# Fitting a minibinder to pyrimidine dimer DNA glycosylase

The binder covered a mostly helical face of pyrimidine dimer DNA glycosylase, where a strip of leucine, valine and methionine lay among histidines and charged side chains, many of them basic.

Target sequence: MRMWLVPPSHMCRKHLLGEHVELHMLLGTLKKGKSITGFLSGGLIDPCRMYKRHGELVREMERRGYAHNSPLTEEECTEALRDYDCSTAHIDINANALELRRRCRECARLIPPEAVQS

Starting binder, 66 residues: GLEEYTEILRDMLKDKYEDLGPEKFEEFFEEFARTFVKVINGTTDEKEVERIAEIMRKIWKEIKSQ

The predicted pose of the binder on its target:
């Protein structure tokens, strides 16, 4: 599971759809009570941003005309996170943008150079 | 078609392999496969989900052998 948190318009179709799927995975993992410690310590997820991020991805998917059939509700997220301490997560969005550019030529074309300057 | 889904899936599996390594990712592979089909394709047909998951297991074996 990994949340890029890069602007969805900067992500290629494959990575945009990929993060959307992985948010559903994160919700399911939390509902089952499975450990997320490795993902948190790796800086891969910020569970308290899950609902907002899902909405951002969906809006970009709709703007591009991509179909999606898996709603993710605020009520589900609130319930899944009721005992979760939001201060335990840290995501470096600039590092994620650099990594997407390294991994993916399509994302490298979409992510402007000024978005990754430090 | 299915070719389009195969390429998206291959990229997702490669990303997970880089993020987690083979041992941790193997624990989550089945859940990734089934979630992908349900979310992207919108199907709840368990036979179709299982068929696509078998394709994903083949892709996973190829990635792991490299």
């Amino acid at each position: 599971m990994r949340m890029w948190l890069v602007p969805p318009s900067h992500m290629c179709r494959k990575h945009l759809l990929g993060e959307h799927v992985e948010l559903h995975m994160l919700l399911g993992t939390l509902k089952k009570g499975k450990s997320i410690t490795g993902f948190l310590s790796g800086g891969l997820i910020d569970p308290c941003r899950m609902y907002k991020r899902h909405g951002e991805l969906v809006r970009e998917m709709e703007r591009r005309g991509y179909a999606h059939n898996s709603p993710l509700t605020e009520e589900e997220c609130t319930e899944a996170l009721r005992d979760y301490d939001c201060s335990t997560a840290h995501i470096d969005i600039n590092a994620n943008a650099l990594e997407l550019r390294r991994r993916c030529r399509e994302c490298a074309r979409l992510i402007p150079p000024e978005a990754v300057q430090s | 078609g299915l070719e389009e889904y195969t390429e998206i899936l291959r990229d997702m599996l490669k990303d997970k392999y880089e993020d987690l390594g083979p041992e941790k990712f193997e624990e989550f592979f089945e859940e990734f496969a089934r979630t992908f089909v349900k979310v992207i394709n919108g199907t709840t047909d368990e036979k179709e989900v299982e068929r696509i998951a078998e394709i994903m297991r083949k892709i996973w074996k190829e990635i792991k052998s490299q």

The binder's first helix ran past the target's R13, K14, E22 and R103, while its second rested against V21, H24 and M25. Each design mutated the best binder so far, the incumbent, and was compared with it. All structures and binding effects here were computed, not measured.

## Design 1: E7D

With E7D introduced, binding was predicted to stay about the same. Neither acid made steady contact with the target from this spot on the first helix, so shortening it probably cost little. The starting binder remained the incumbent.

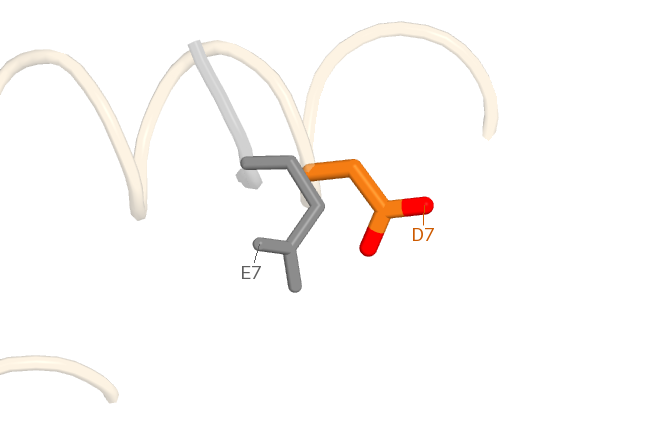
E7D, with no target residue close enough to draw; close-ups show old side chains in gray, new ones in orange and target residues in blue. The close-ups each come from a single predicted structure, whose polar contacts are dashed; some don't hold up in repeat predictions, and the text doesn't count them.

## Design 2: D15W and I40M

The binder bearing D15W and I40M was predicted to engage the target more tightly, and became the incumbent. On the first helix, tryptophan traded a salt bridge with the target's R103 for packing against K14, H15, R103 and C104. On the second, methionine reached the target's L17, where isoleucine had made no steady contact. Either mutation might have supplied the gain.

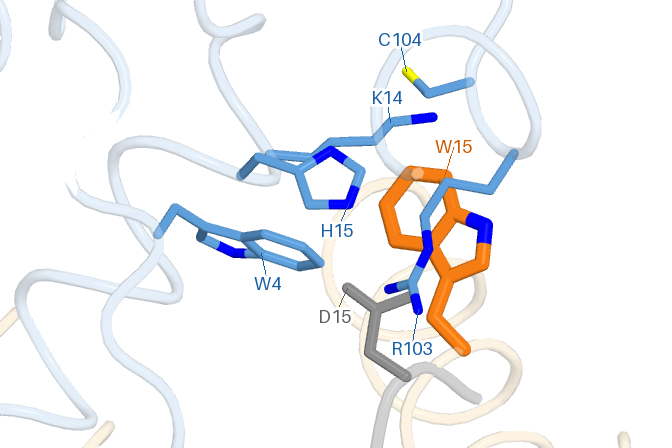
D15W beside the target's W4, K14, H15, R103 and C104.

## Design 3: W15D

Carrying W15D, the binder was expected to attach more firmly. The restored aspartate gave up tryptophan's broad packing for a hydrogen bond to the target's H15 and a salt bridge with R103, suggesting that this basic patch preferred a compact acid to bulk. This new incumbent differed from the start only by I40M, which isolated the methionine as helpful.

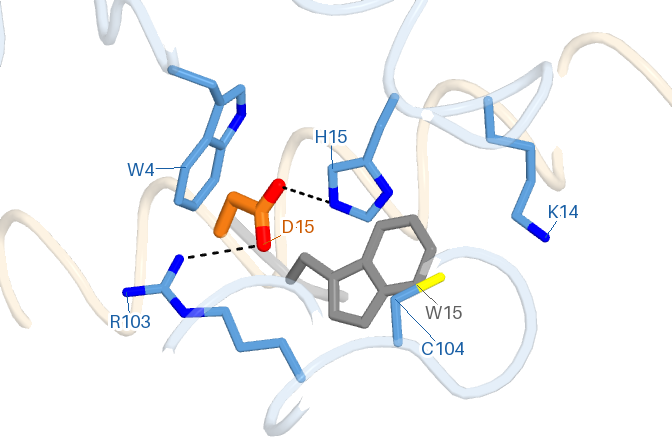
W15D beside the target's W4, K14, H15, R103 and C104.

## Design 4: D15Q

D15Q yielded a weaker predicted grip than the incumbent's. Neutral glutamine leaned against the target's R103 but kept neither the salt bridge nor the hydrogen bond to H15. The binder's E18 also lost its bridge to the target's R102, so the cost may have spread along the helix. Aspartate stayed.

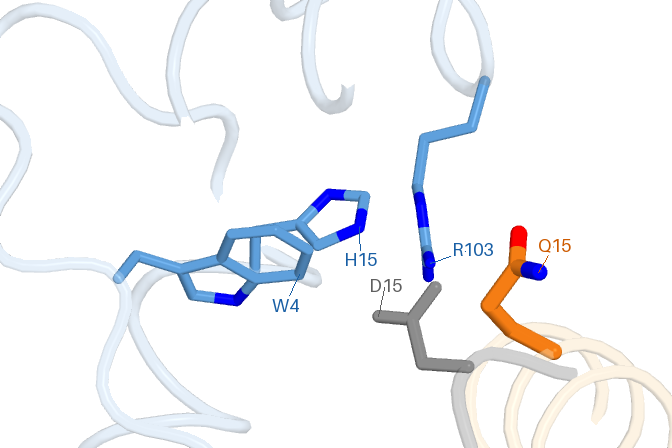
D15Q with the target's W4, H15 and R103.

## Design 5: T35L

Following T35L, the complex showed severely impaired binding in the prediction, and the mutation was dropped. Leucine touched the target's H24 and M25 from the second helix, just as threonine had. However, the binder's M12 and F36 both lost contact with the target's V21, hinting that the larger side chain disturbed the fit around it.

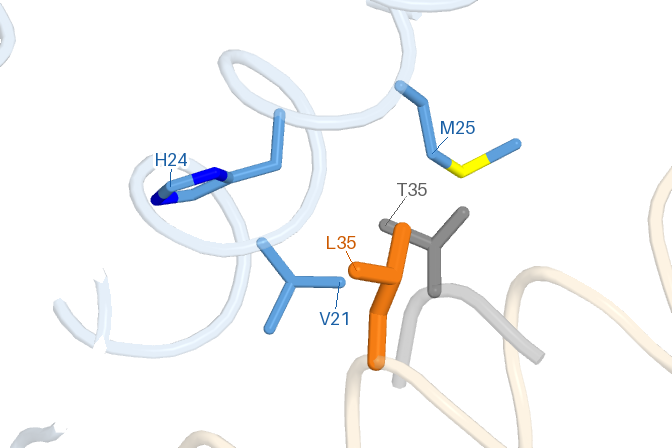
T35L facing the target's V21, H24 and M25.

## Design 6: E18Q

Introducing E18Q was predicted to weaken binding sharply. On the first helix, glutamate had formed a salt bridge with the target's R102 and rested against R103, despite the like charge of E99 nearby. Glutamine hydrogen-bonded to R103 but lost the bridge. The attraction apparently outweighed the repulsion, and E18 was kept.

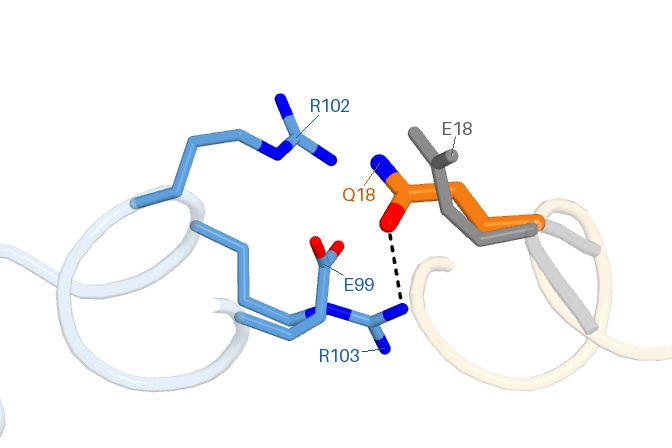
E18Q near the target's E99, R102 and R103.

## Design 7: K16L

The binder bearing K16L engaged the target about as tightly as the incumbent did in the model. Leucine gave up lysine's salt bridge with the target's E22 and only grazed M1, so that pairing seemed dispensable. The incumbent stood.

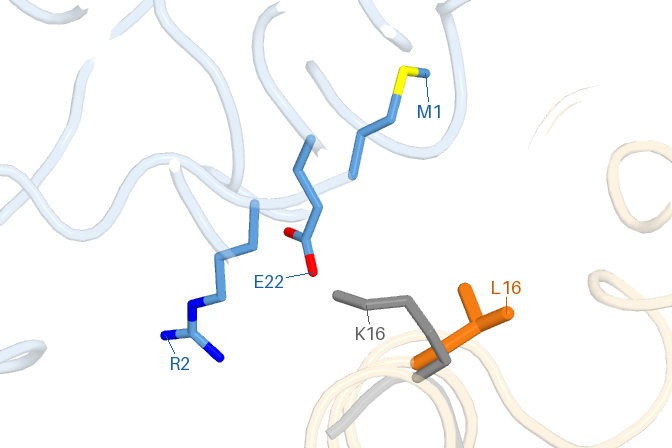
K16L with the target's M1, R2 and E22.

## Design 8: D15E

Carrying D15E, the binder was predicted to attach less firmly. Glutamate kept the hydrogen bond to the target's H15 and the salt bridge with R103, but the binder's M12 shifted off G18 and V21, and its E18 lost R102. The extra length probably displaced those neighbors, so charge alone seemed insufficient. Aspartate stayed again.

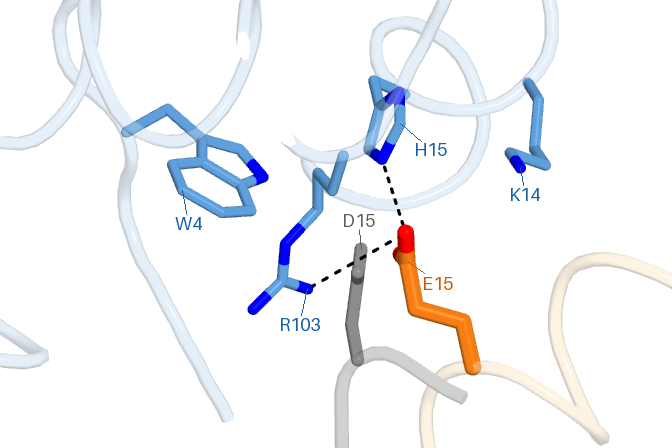
D15E beside the target's W4, K14, H15 and R103.

## Design 9: K16S and E18A

K16S with E18A yielded a far weaker predicted grip, and neither was kept. Serine only brushed the target's E22, lysine's former partner, while alanine lost glutamate's hold on R102 and R103. Designs 6 and 7 made E18A the likelier cause, though this pair could not separate the effects.

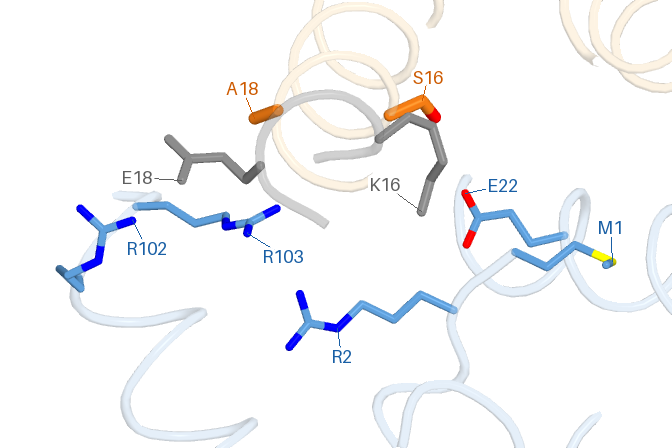
K16S and E18A with the target's M1, R2, E22, R102 and R103.

## Design 10: E7G

Following E7G, computed binding fell steeply, and the incumbent held. Glutamate had only skimmed the target's K14, too little to explain the drop. Since aspartate had been tolerated here, glycine's flexibility may have loosened the first helix. Consistent with that, the binder's E4 lost its salt bridge to the target's R13, and its M12 left G18 and V21.

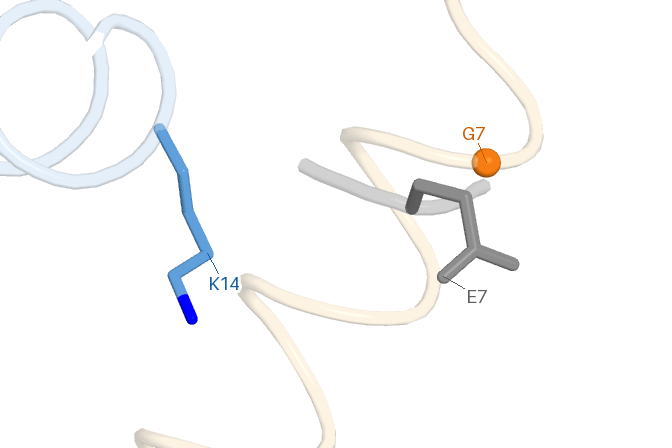
E7G near the target's K14.

## Design 11: I8L and E18A

With I8L and E18A introduced, binding was predicted to weaken greatly. On the first helix, leucine settled against the target's K14, where isoleucine had lightly touched K14 and L17. Alanine again made no steady contact in place of glutamate's link to the target's R102 and R103. That echoed design 9, though leucine might have shared the blame. Both were discarded.

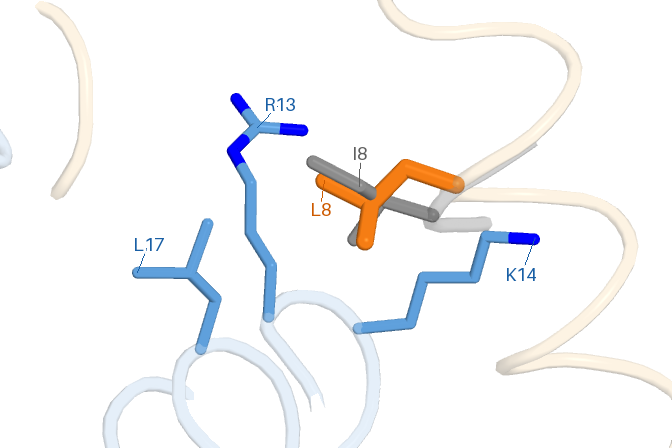
I8L with the target's R13, K14 and L17.

## Design 12: F32V and T35L

The binder bearing F32V and T35L was predicted to engage the target far less tightly, and was set aside. In the incumbent, F32 had covered the target's V21 and M25, and T35 had met H24 and M25. The mutant could not be placed reliably, so its contacts were unknown. T35L had been costly alone, leaving the effect of F32V unresolved.

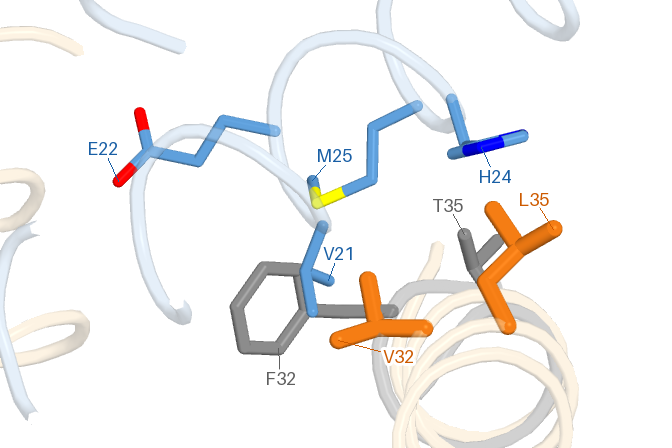
F32V and T35L with the target's V21, E22, H24 and M25.

## Design 13: E18D

Carrying E18D, the binder was expected to attach much less firmly. Aspartate preserved the charge but made no steady contact, apparently too short to reach the target's R102 and R103. Together with the glutamine result, this suggested that position 18 needed both charge and reach. Glutamate remained.

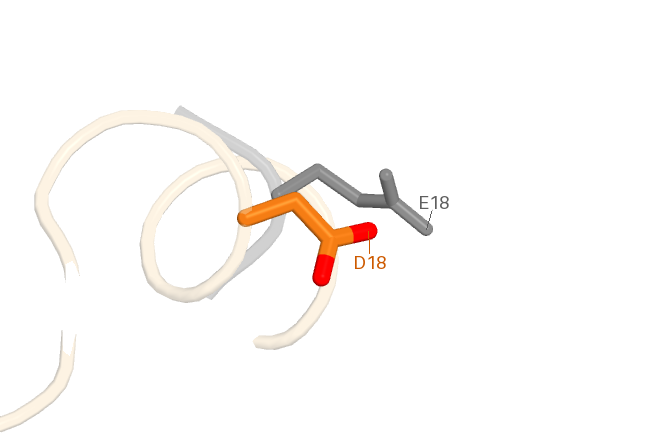
E18D, with the old binder laid onto the new pose and no target residue close enough to draw.

## Design 14: G42N

G42N yielded a much looser predicted grip and was rejected. In the loop after the second helix, asparagine pressed against the target's N69, which glycine had only grazed. Farther away, the binder's D15 and E18 lost their salt bridges to the target's R103 and R102. Adding a side chain here may have altered the loop or nudged the whole binder.

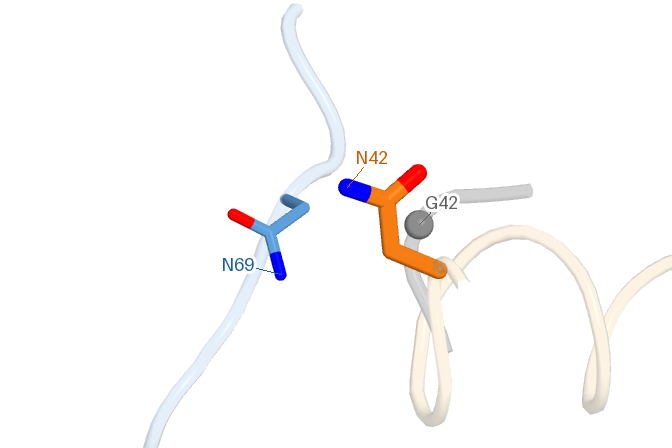
G42N beside the target's N69.

## Design 15: I8L

Following I8L alone, the complex showed impaired binding in the model, though less severely than with E18A alongside. Leucine made fuller contact with the target's K14 and L17 than isoleucine had, so the contacts did not explain the decline. Isoleucine stayed.

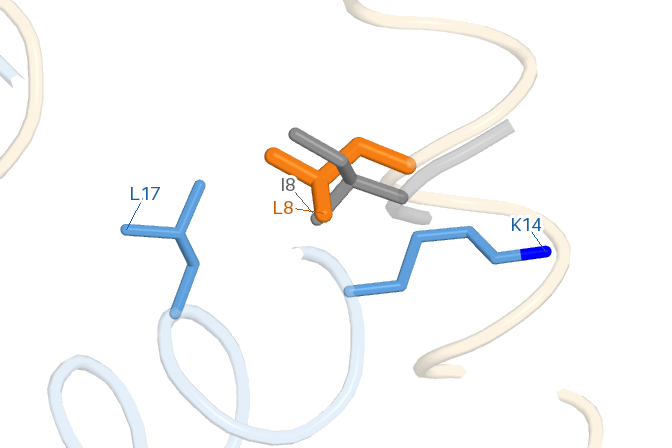
I8L with the target's K14 and L17.

## Design 16: F28R

Introducing F28R was predicted to improve binding, making this the new incumbent. From the loop before the second helix, phenylalanine had touched the target's M25. Arginine kept that contact and also reached the target's F39. It formed no salt bridge, so the gain plausibly came from a long side chain lying across these nonpolar residues.

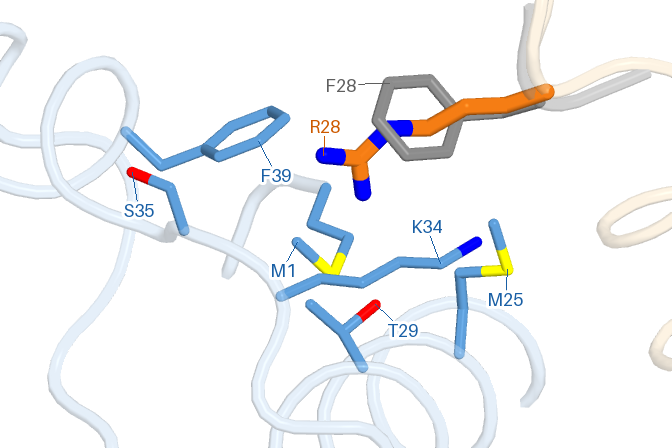
F28R among the target's M1, M25, T29, K34, S35 and F39.

## Design 17: I8E and N41T

The binder bearing I8E and N41T engaged the target far less tightly than the incumbent did in the prediction. Glutamate exchanged isoleucine's packing against the target's K14 for a salt bridge with R13, while the binder's E4 and D11 lost their bridges to R13 and K14. On the second helix, threonine brushed the target's N69 as asparagine had. The reshuffled charges were a plausible cause, but neither mutation was isolated, and neither was kept.

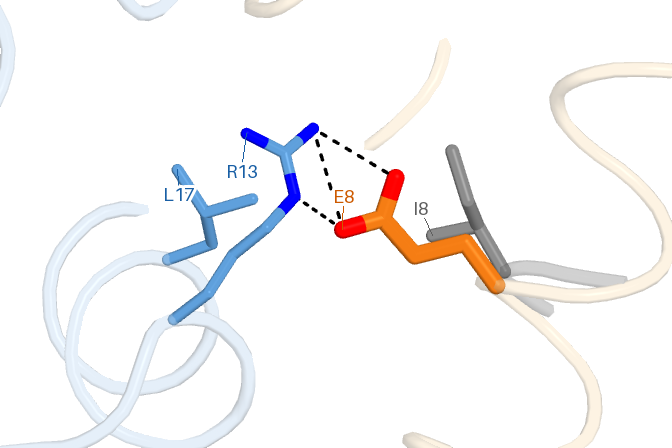
I8E near the target's R13 and L17, with the old binder laid onto the new pose.

## Design 18: L20Y and F36V

Carrying L20Y and F36V, the binder was predicted to attach less firmly. On the first helix, tyrosine kept leucine's contact with the target's F39 and added a hydrogen bond to the backbone of M1. On the second, valine scarcely reached the target's V21, which phenylalanine had covered. Lost packing may have outweighed the new bond, though the mutations were only tested together. The incumbent held.

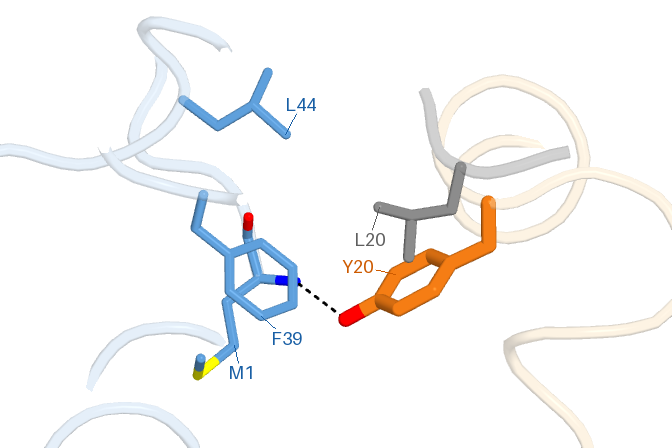
L20Y with the target's M1, F39 and L44.

## What this target wants from a binder

The best binder was design 16, carrying I40M and F28R. It was predicted to bind far better than the start, with a confidently modelled interface.

Final sequence: GLEEYTEILRDMLKDKYEDLGPEKFEERFEEFARTFVKVMNGTTDEKEVERIAEIMRKIWKEIKSQ

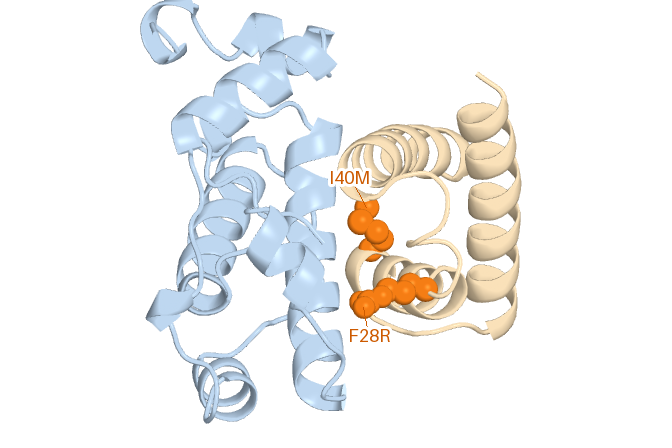
The final complex, with the target in pale blue, the binder in pale orange and side chains that differ from the start as orange spheres.

The predictions favored acids of the right length facing the target's basic patch: a short aspartate at binder position 15 for H15 and R103, and a longer glutamate at 18 for R102 and R103. The binder's E4, D11 and D19 formed further salt bridges, though they were never mutated. Its K16 bridge appeared less important.

Around the target's V21, H24 and M25, the modelled interface rested on the binder's M12, F32, T35, F36 and V39, with threonine preferred over bulkier leucine at 35. The predictions also favored a long arginine at 28 reaching the target's F39, methionine at 40 and isoleucine at 8.

They disfavored neutralizing or resizing the acids at 15 and 18, placing glycine at 7 within the first helix, and replacing the loop glycine at 42 with asparagine. An added contact often came with weaker predicted binding, so the fit of the whole interface appeared to matter more than any local gain.